Nanobody variants against quinol monooxygenase YgiN

The target is quinol monooxygenase YgiN from Flavobacteriaceae: MALVEVRSNKRSEFLNIMQEVALKTKEDHYCEKFEIYQDVENENIFSFFGSWKNPNGFRMHLKSDQFTMVLIALKLLKKNPEIRYFKNQMTMGIHGLKELRNILQAH

The starting nanobody, numbered sequentially along its chain, is: QVQLVESGGGLVQAGGSLRLSCAASGIKFKFMQMAWYRQDPGKQRALVARIGVFGRATYDDSVKGRFTISRDNAKNTVHLQMNSLKPEDTAVYYCNAYSYYESVDYWGQGTQVTVSS

Predicted structure:
């Protein structure tokens, strides 16, 4: 996951690059998800989330032409991106949250 | 030195077809956005078609369904297939390359397309 703030005069260029990156990255058989979100309160703030089937798939992504375009896009940021790497994370749907709420409310 | 060289223009009757080609040199072509622009006498250049680094194409509404942009990264070329040509398509057509790495545009010298009634 990465959180970025783009310089306001470069927002359109950033979106062009990242749309191309998303198109190409989704063709990678090891890529499970690659999504880009824009902040509803600040149009220059974006987050993007990628997940790969295994660590080797992610390492191959880091060597790819689409990752080269990501590195080029970093030149358009107002400040250094906040990047987080997660492995073996727990997934909990709305059912899991309702179960937790029920447990917490029982005491 | 970056150079863009257009070819394939000329005179054609309405309803005919032309294929424009643009050969690029002196650049890392595969990381560039490529486009075709047109210029009418006394007017500013206008976008006709654009193709992204990974092949996403967009078109001006007036040419959708008639023109097709394509790129060949192995040959460093971009093409504009122009079908069902109309007299209104008459213009000088320019090849454009935008380098995301350098943040600059490069332009060809242009090729004349003339569509007679």
């Amino acid at each position: 996951m990465a959180l970025v703030e783009v310089r306001s005069n470069k927002r359109s260029e950033f979106l062009n690059i990242m749309q191309e990156v998303a198109l190409k990255t989704k063709e990678d058989h090891y890529c499970e998800k690659f999504e880009i979100y824009q902040d509803v309160e600040n149009e220059n703030i974006f987050s993007f989330f990628g997940s790969w089937k295994n660590p080797n798939g992610f390492r191959m992504h880091l060597k790819s032409d689409q990752f080269t375009m990501v590195l080029i896009a970093l030149k358009l940021l107002k400040k250094n991106p906040e990047i987080r790497y997660f492995k073996n994370q727990m997934t909990m749907g709305i059912h899991g949250l309702k179960e937790l709420r029920n447990i917490l409310q029982a005491h | 030195q970056v150079q863009l060289v257009e070819s394939g223009g000329g005179l054609v009757q309405a309803g005919g077809s032309l294929r424009l080609s643009c050969a690029a040199s002196g650049i890392k072509f595969k990381f560039m956005q490529m486009a075709w622009y047109r210029q009418d006498p006394g007017k500013q250049r206008a976008l006709v078609a654009r193709i992204g680094v990974f092949g996403r194409a967009t078109y001006d509404d007036s040419v959708k369904g008639r023109f097709t942009i394509s790129r060949d990264n192995a040959k460093n070329t971009v093409h504009l297939q122009m079908n069902s040509l109309k007299p209104e398509d008459t213009a000088v057509y320019y090849c454009n390359a935008y380098s995301y790495y350098e943040s600059v545009d490069y332009w060809g010298q242009g090729t004349q397309v003339t569509v007679s009634s």

All structures and binding outcomes here are computed predictions, and none comes from an experiment.

1. What does F31G do in the nanobody's CDR1? It is predicted to impair binding. F31 rests against target residues D65, T68 and M69, whereas the glycine variant has no reliable pose. Removing the ring probably costs that packing and may loosen the loop. The starting design remains the current lead.

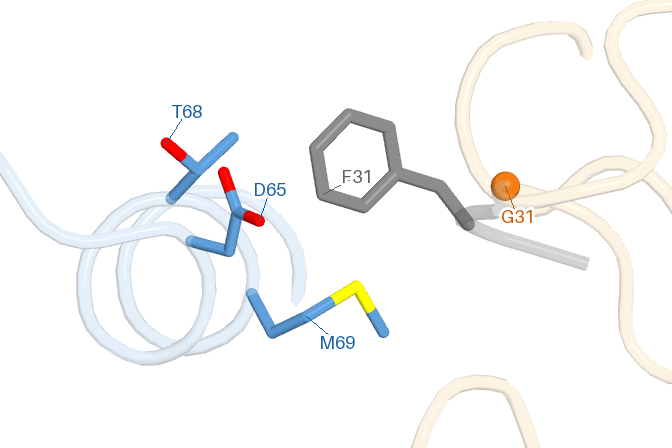
F31G is shown with the old side chain in gray, the new residue in orange and target D65, T68 and M69 in blue. In every panel, a dashed line is a polar contact in that particular model; the description keeps to bonds found in a majority of the models.

2. How does F54V, in CDR2, fare? Predicted affinity is far lower. F54 lies against target E20, V21, K24, D65, Q66 and M69, and its backbone hydrogen-bonds to E20. The variant cannot be placed with confidence. Valine is hydrophobic too, but probably too short to span these two helical stretches.

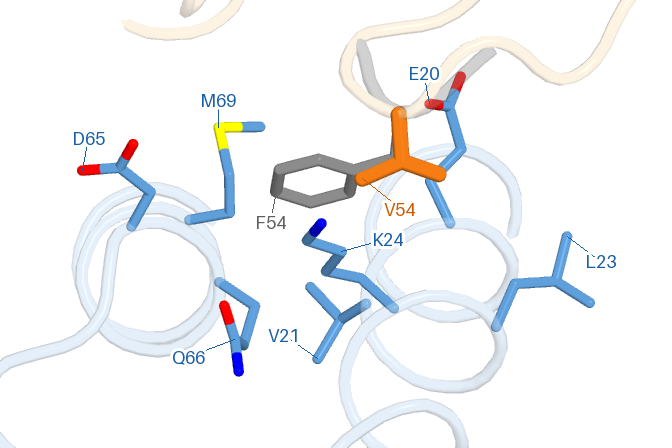
F54V is shown among target E20, V21, K24, D65, Q66 and M69.

3. What follows from K30N/V53M, across CDR1 and CDR2? The result is a large predicted loss. Binder K30 forms a salt bridge with target D65, while V53 touches target M69 and hydrogen-bonds through its backbone to E20. No dependable pose emerges afterward. Asparagine lacks the charge and methionine may crowd the site, but their effects cannot be separated.

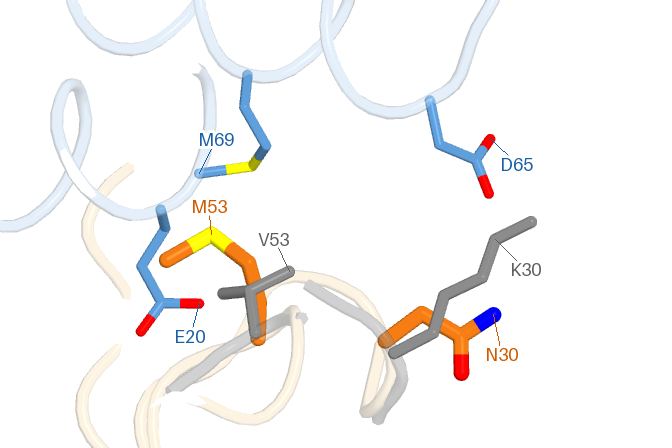
K30N/V53M appears with target E20, D65 and M69.

4. How does F31Y/R56S, in the same loops, compare with the current lead? It is predicted to be tolerated, with little change, and is not kept. Y31 retains the ring's packing, reaches target I72 and hydrogen-bonds to D65. R56 had packed against and hydrogen-bonded to target Q19, while S56 only grazes E20. The effects may cancel, or both may be small.

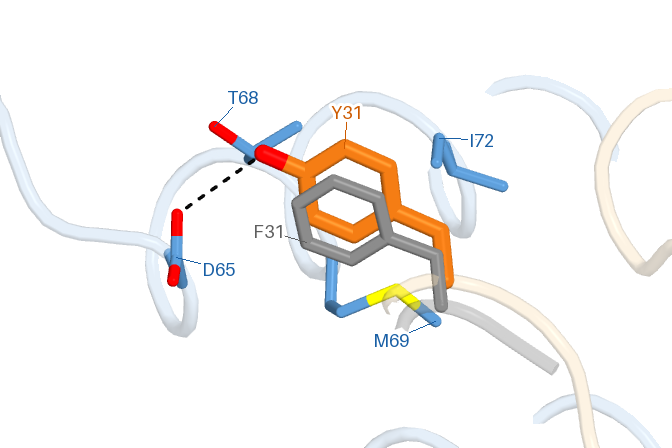
F31Y is drawn beside target D65, T68, M69 and I72.

5. What is the effect of F31T/F54W? The modelled interaction gets weaker. Both original rings lean on target D65 and M69, and the variant's placement is uncertain. Threonine may cover too little surface or tryptophan may be too bulky, though neither mutation is tested alone.

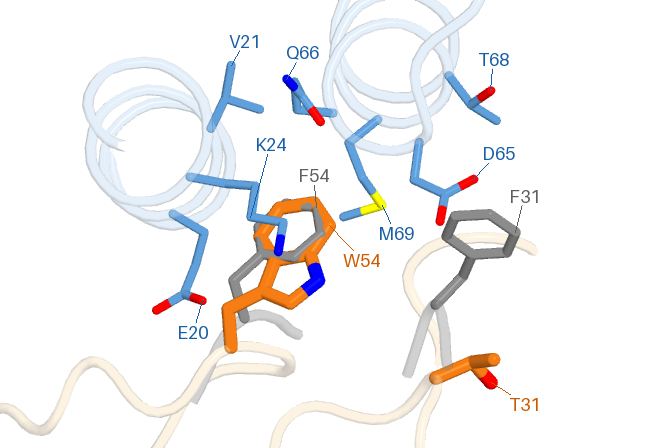
F31T/F54W is shown with target E20, V21, K24, D65, T68 and M69.

6. What happens with Y101D/S103Q in CDR3? The pair is predicted to improve binding and becomes the current lead. Like the tyrosine, D101 touches target I72, but it replaces a backbone hydrogen bond to K75 with a salt bridge. S103 scarcely reached target E13, whereas the longer Q103 hydrogen-bonds to K10 and E13. Charge pairing and added reach may both contribute.

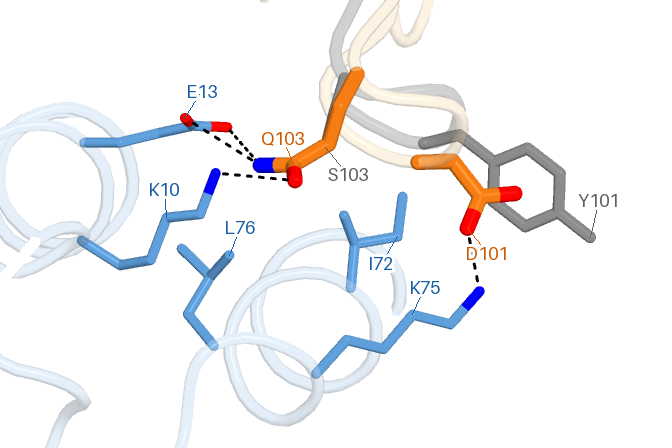
Y101D/S103Q appears with target K10, E13, I72 and K75.

7. How does Y100K, also in CDR3, affect the interaction? It is predicted to be severely damaging. Y100 lies across target E13, I17 and M69, and no trustworthy pose is found with lysine. Although lysine could in principle pair with E13, a flexible, charged chain seems a poor substitute for a ring against nonpolar I17 and M69.

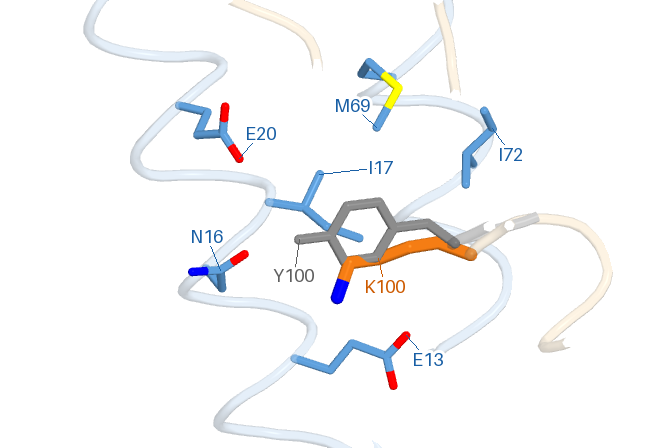
Y100K is drawn near target E13, I17 and M69.

8. What comes of F54P/D101T? Predicted affinity falls sharply, and the new contacts cannot be assigned. Proline removes the CDR2 ring and constrains a backbone that hydrogen-bonds to target E20, while threonine gives up the charge that pairs with target K75. The F54V result suggests that losing the ring could suffice, but both mutations may matter.

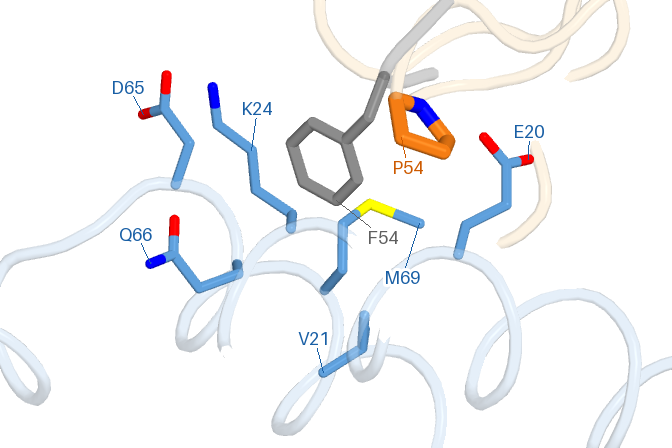
F54P, laid onto the earlier design's pose, is shown with target E20, V21, K24, D65, Q66 and M69.

9. What does F31Y do by itself? Predicted binding is essentially unchanged, so the current lead keeps F31. Tyrosine preserves the packing against target D65, T68 and M69 and adds a hydrogen bond to D65. That bond may only repay the cost of taking both polar groups out of water.

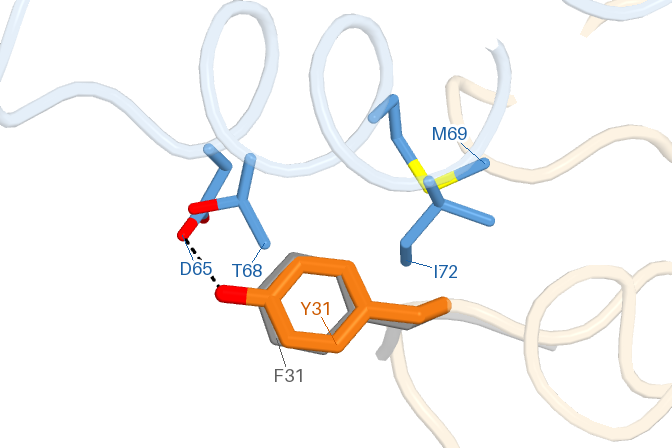
F31Y appears beside target D65, T68, M69 and I72.

10. How does Y98H fare in CDR3? It is predicted to be tolerated, without a gain, and is not carried forward. Y98 both packs against and hydrogen-bonds to target E13, while the smaller histidine keeps only the bond. Binder K30 also loses its packing against target D65. These packing contacts appear to contribute little.

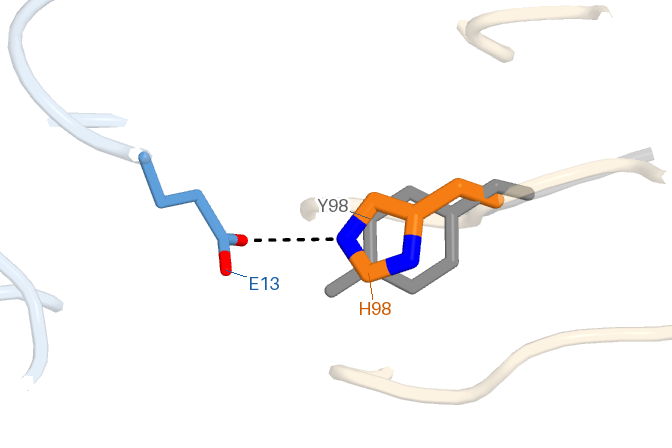
Y98H is shown with target E13.

11. What does R56I bring to CDR2? It brings a predicted gain and joins the current lead. By this stage R56 only brushes target E20 and L23. I56 settles against target Q19, E20 and L23, and the backbones of binder I56 and G55 both gain hydrogen bonds to E20. A compact, branched hydrophobe plausibly suits the leucine and the carbon stems of its polar neighbours.

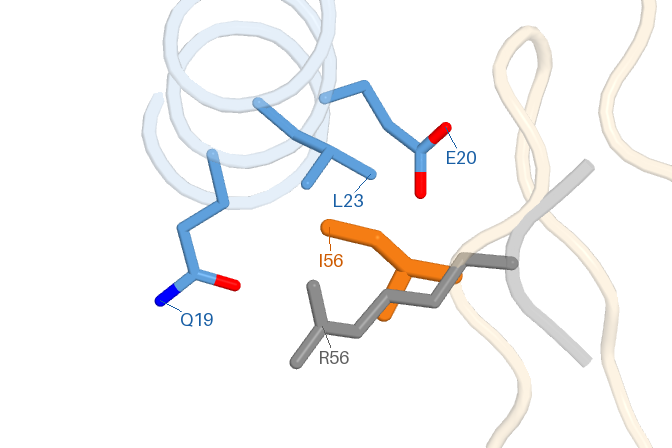
R56I is drawn with target Q19, E20 and L23.

12. What is the outcome of D101P? Predicted affinity is lower. Proline still touches target I72, but the salt bridge to K75 disappears, as do the hydrogen bonds from binder Q103 to target K10 and E13. Beyond removing a charge, proline may reshape CDR3 enough to displace a nearby side chain.

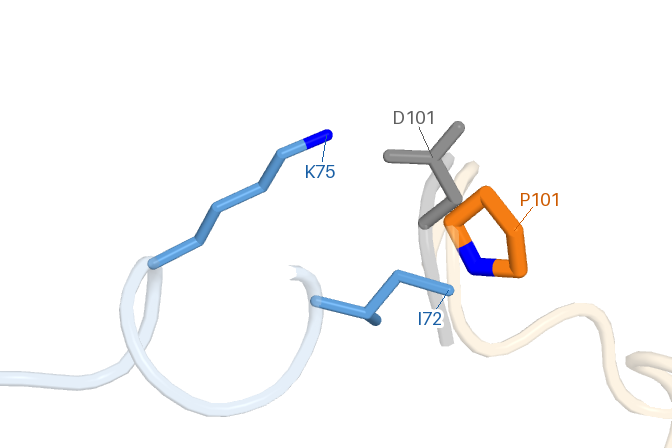
D101P appears with target I72 and K75.

13. How does the interaction respond to F54D? In the model it gets much weaker. The ring's broad packing gives way to a complex with no well-defined arrangement. Aspartate offers little to target V21 and M69, and its charge is probably unwelcome near target E20 and D65.

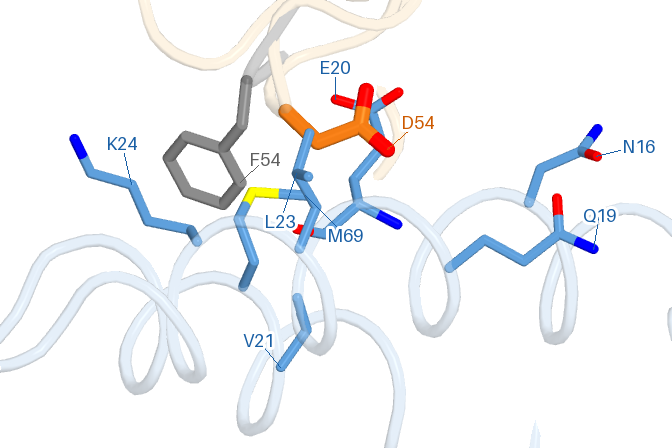
F54D, superimposed on the earlier design's pose, is shown with target E20, V21, K24 and M69.

14. What results from A57T/Y100H, in CDR2 and CDR3? The combination is predicted to be advantageous, and both mutations enter the current lead. H100 keeps the tyrosine's packing against target E13, I17 and M69 and adds a hydrogen bond to E13. Neither A57 nor T57 contacts the target consistently. The contacts point toward histidine, but an indirect contribution from threonine cannot be excluded.

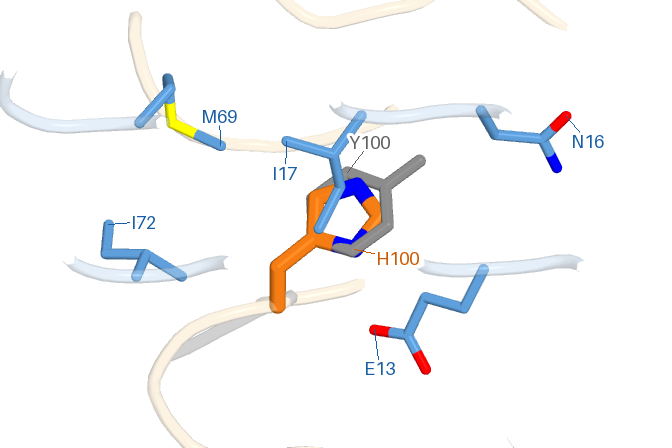
Y100H is drawn near target E13, I17 and M69.

15. Where does I56T/Q103G leave the design? It is predicted to impair binding. T56 still packs against target E20 and keeps the backbone hydrogen bond, but loses Q19 and L23. G103 has no side chain to bond with target K10 and E13. Either loss could account for the outcome.

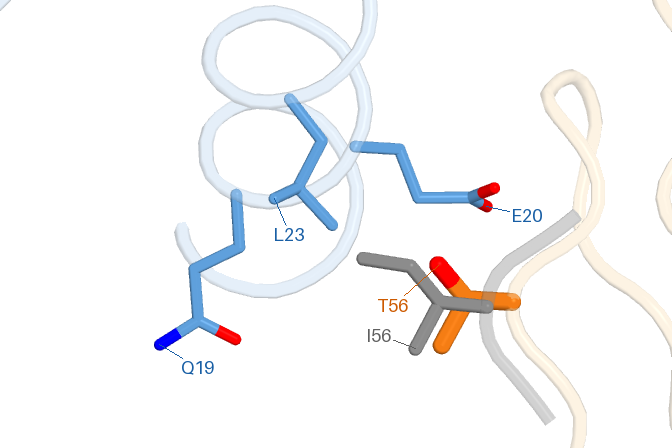
I56T appears with target Q19, E20 and L23.

16. What does F54D/Q103N do? It gives a large predicted loss, with no convincing pose. Aspartate again replaces the CDR2 ring, and asparagine shortens the amide side chain that reached target K10 and E13. Since F54D alone is already predicted to be severely damaging, this variant says little about Q103N.

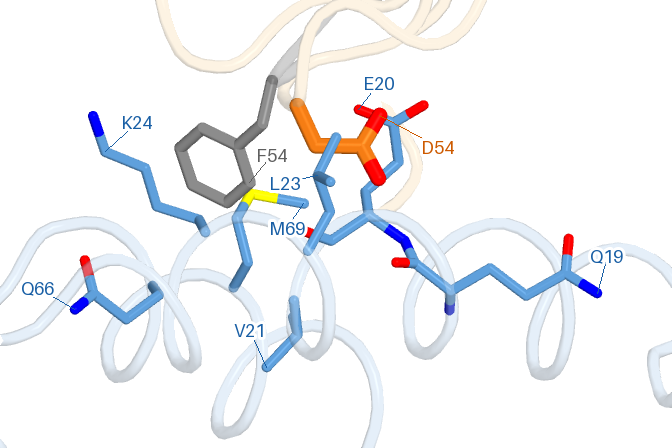
F54D, placed on the earlier design's pose, is shown with target E20, V21, K24, Q66 and M69.

17. How does F31S/H100Y compare? Predicted affinity is much lower, and the current lead stands. S31 loses target D65 and T68 and only skims M69, while Y100 keeps its packing but lacks the hydrogen bond to target E13. Binder K30 loses its packing and salt bridge with target D65, and F54 loses target V21. New contacts, from binder V53 to target I17 and from Q103 to target R7 and the K75 backbone, do not compensate. The interface seems to shift, and neither mutation can take sole blame.

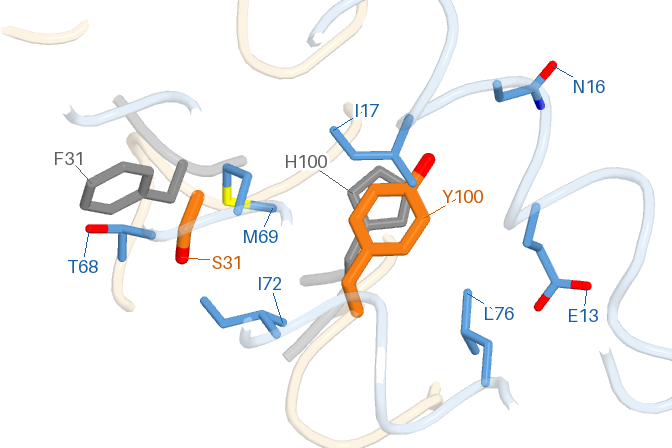
F31S/H100Y is drawn with target E13, I17, T68 and M69.

The best design overall carries R56I/A57T/Y100H/Y101D/S103Q. Its predicted binding is far better than that of the starting nanobody, and its interface is modelled with moderate confidence. Its sequence is: QVQLVESGGGLVQAGGSLRLSCAASGIKFKFMQMAWYRQDPGKQRALVARIGVFGITTYDDSVKGRFTISRDNAKNTVHLQMNSLKPEDTAVYYCNAYSHDEQVDYWGQGTQVTVSS

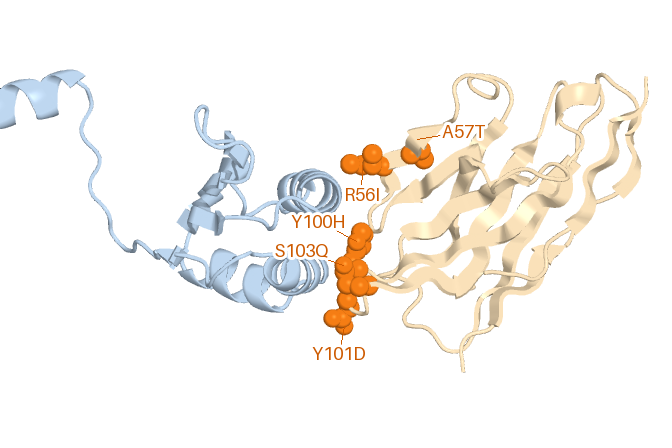
The final complex is shown with the target in pale blue, the binder in pale orange and the side chains that differ from the start as orange spheres.

Against this target, the predictions favor rings at binder positions 31, 54 and 100, gathered around target M69. Phenylalanine is preferred at 54, where every variant that replaces it fares worse. Position 31 accepts phenylalanine or tyrosine, and position 100 suits histidine (introduced alongside T57), which both packs and hydrogen-bonds to target E13.

Around that core, they favor a branched hydrophobe at 56 against target L23, CDR2 backbone hydrogen bonds to target E20, and complementary charges, with binder K30 facing target D65 and binder D101 facing target K75. Tyrosine or histidine at 98 and glutamine at 103 supply further hydrogen bonds to target E13. The support for K30 and Q103 comes from contacts and paired mutations, so it is less direct. The predictions argue against small residues at 31, small or acidic residues at 54, lysine at 100 and proline at 101.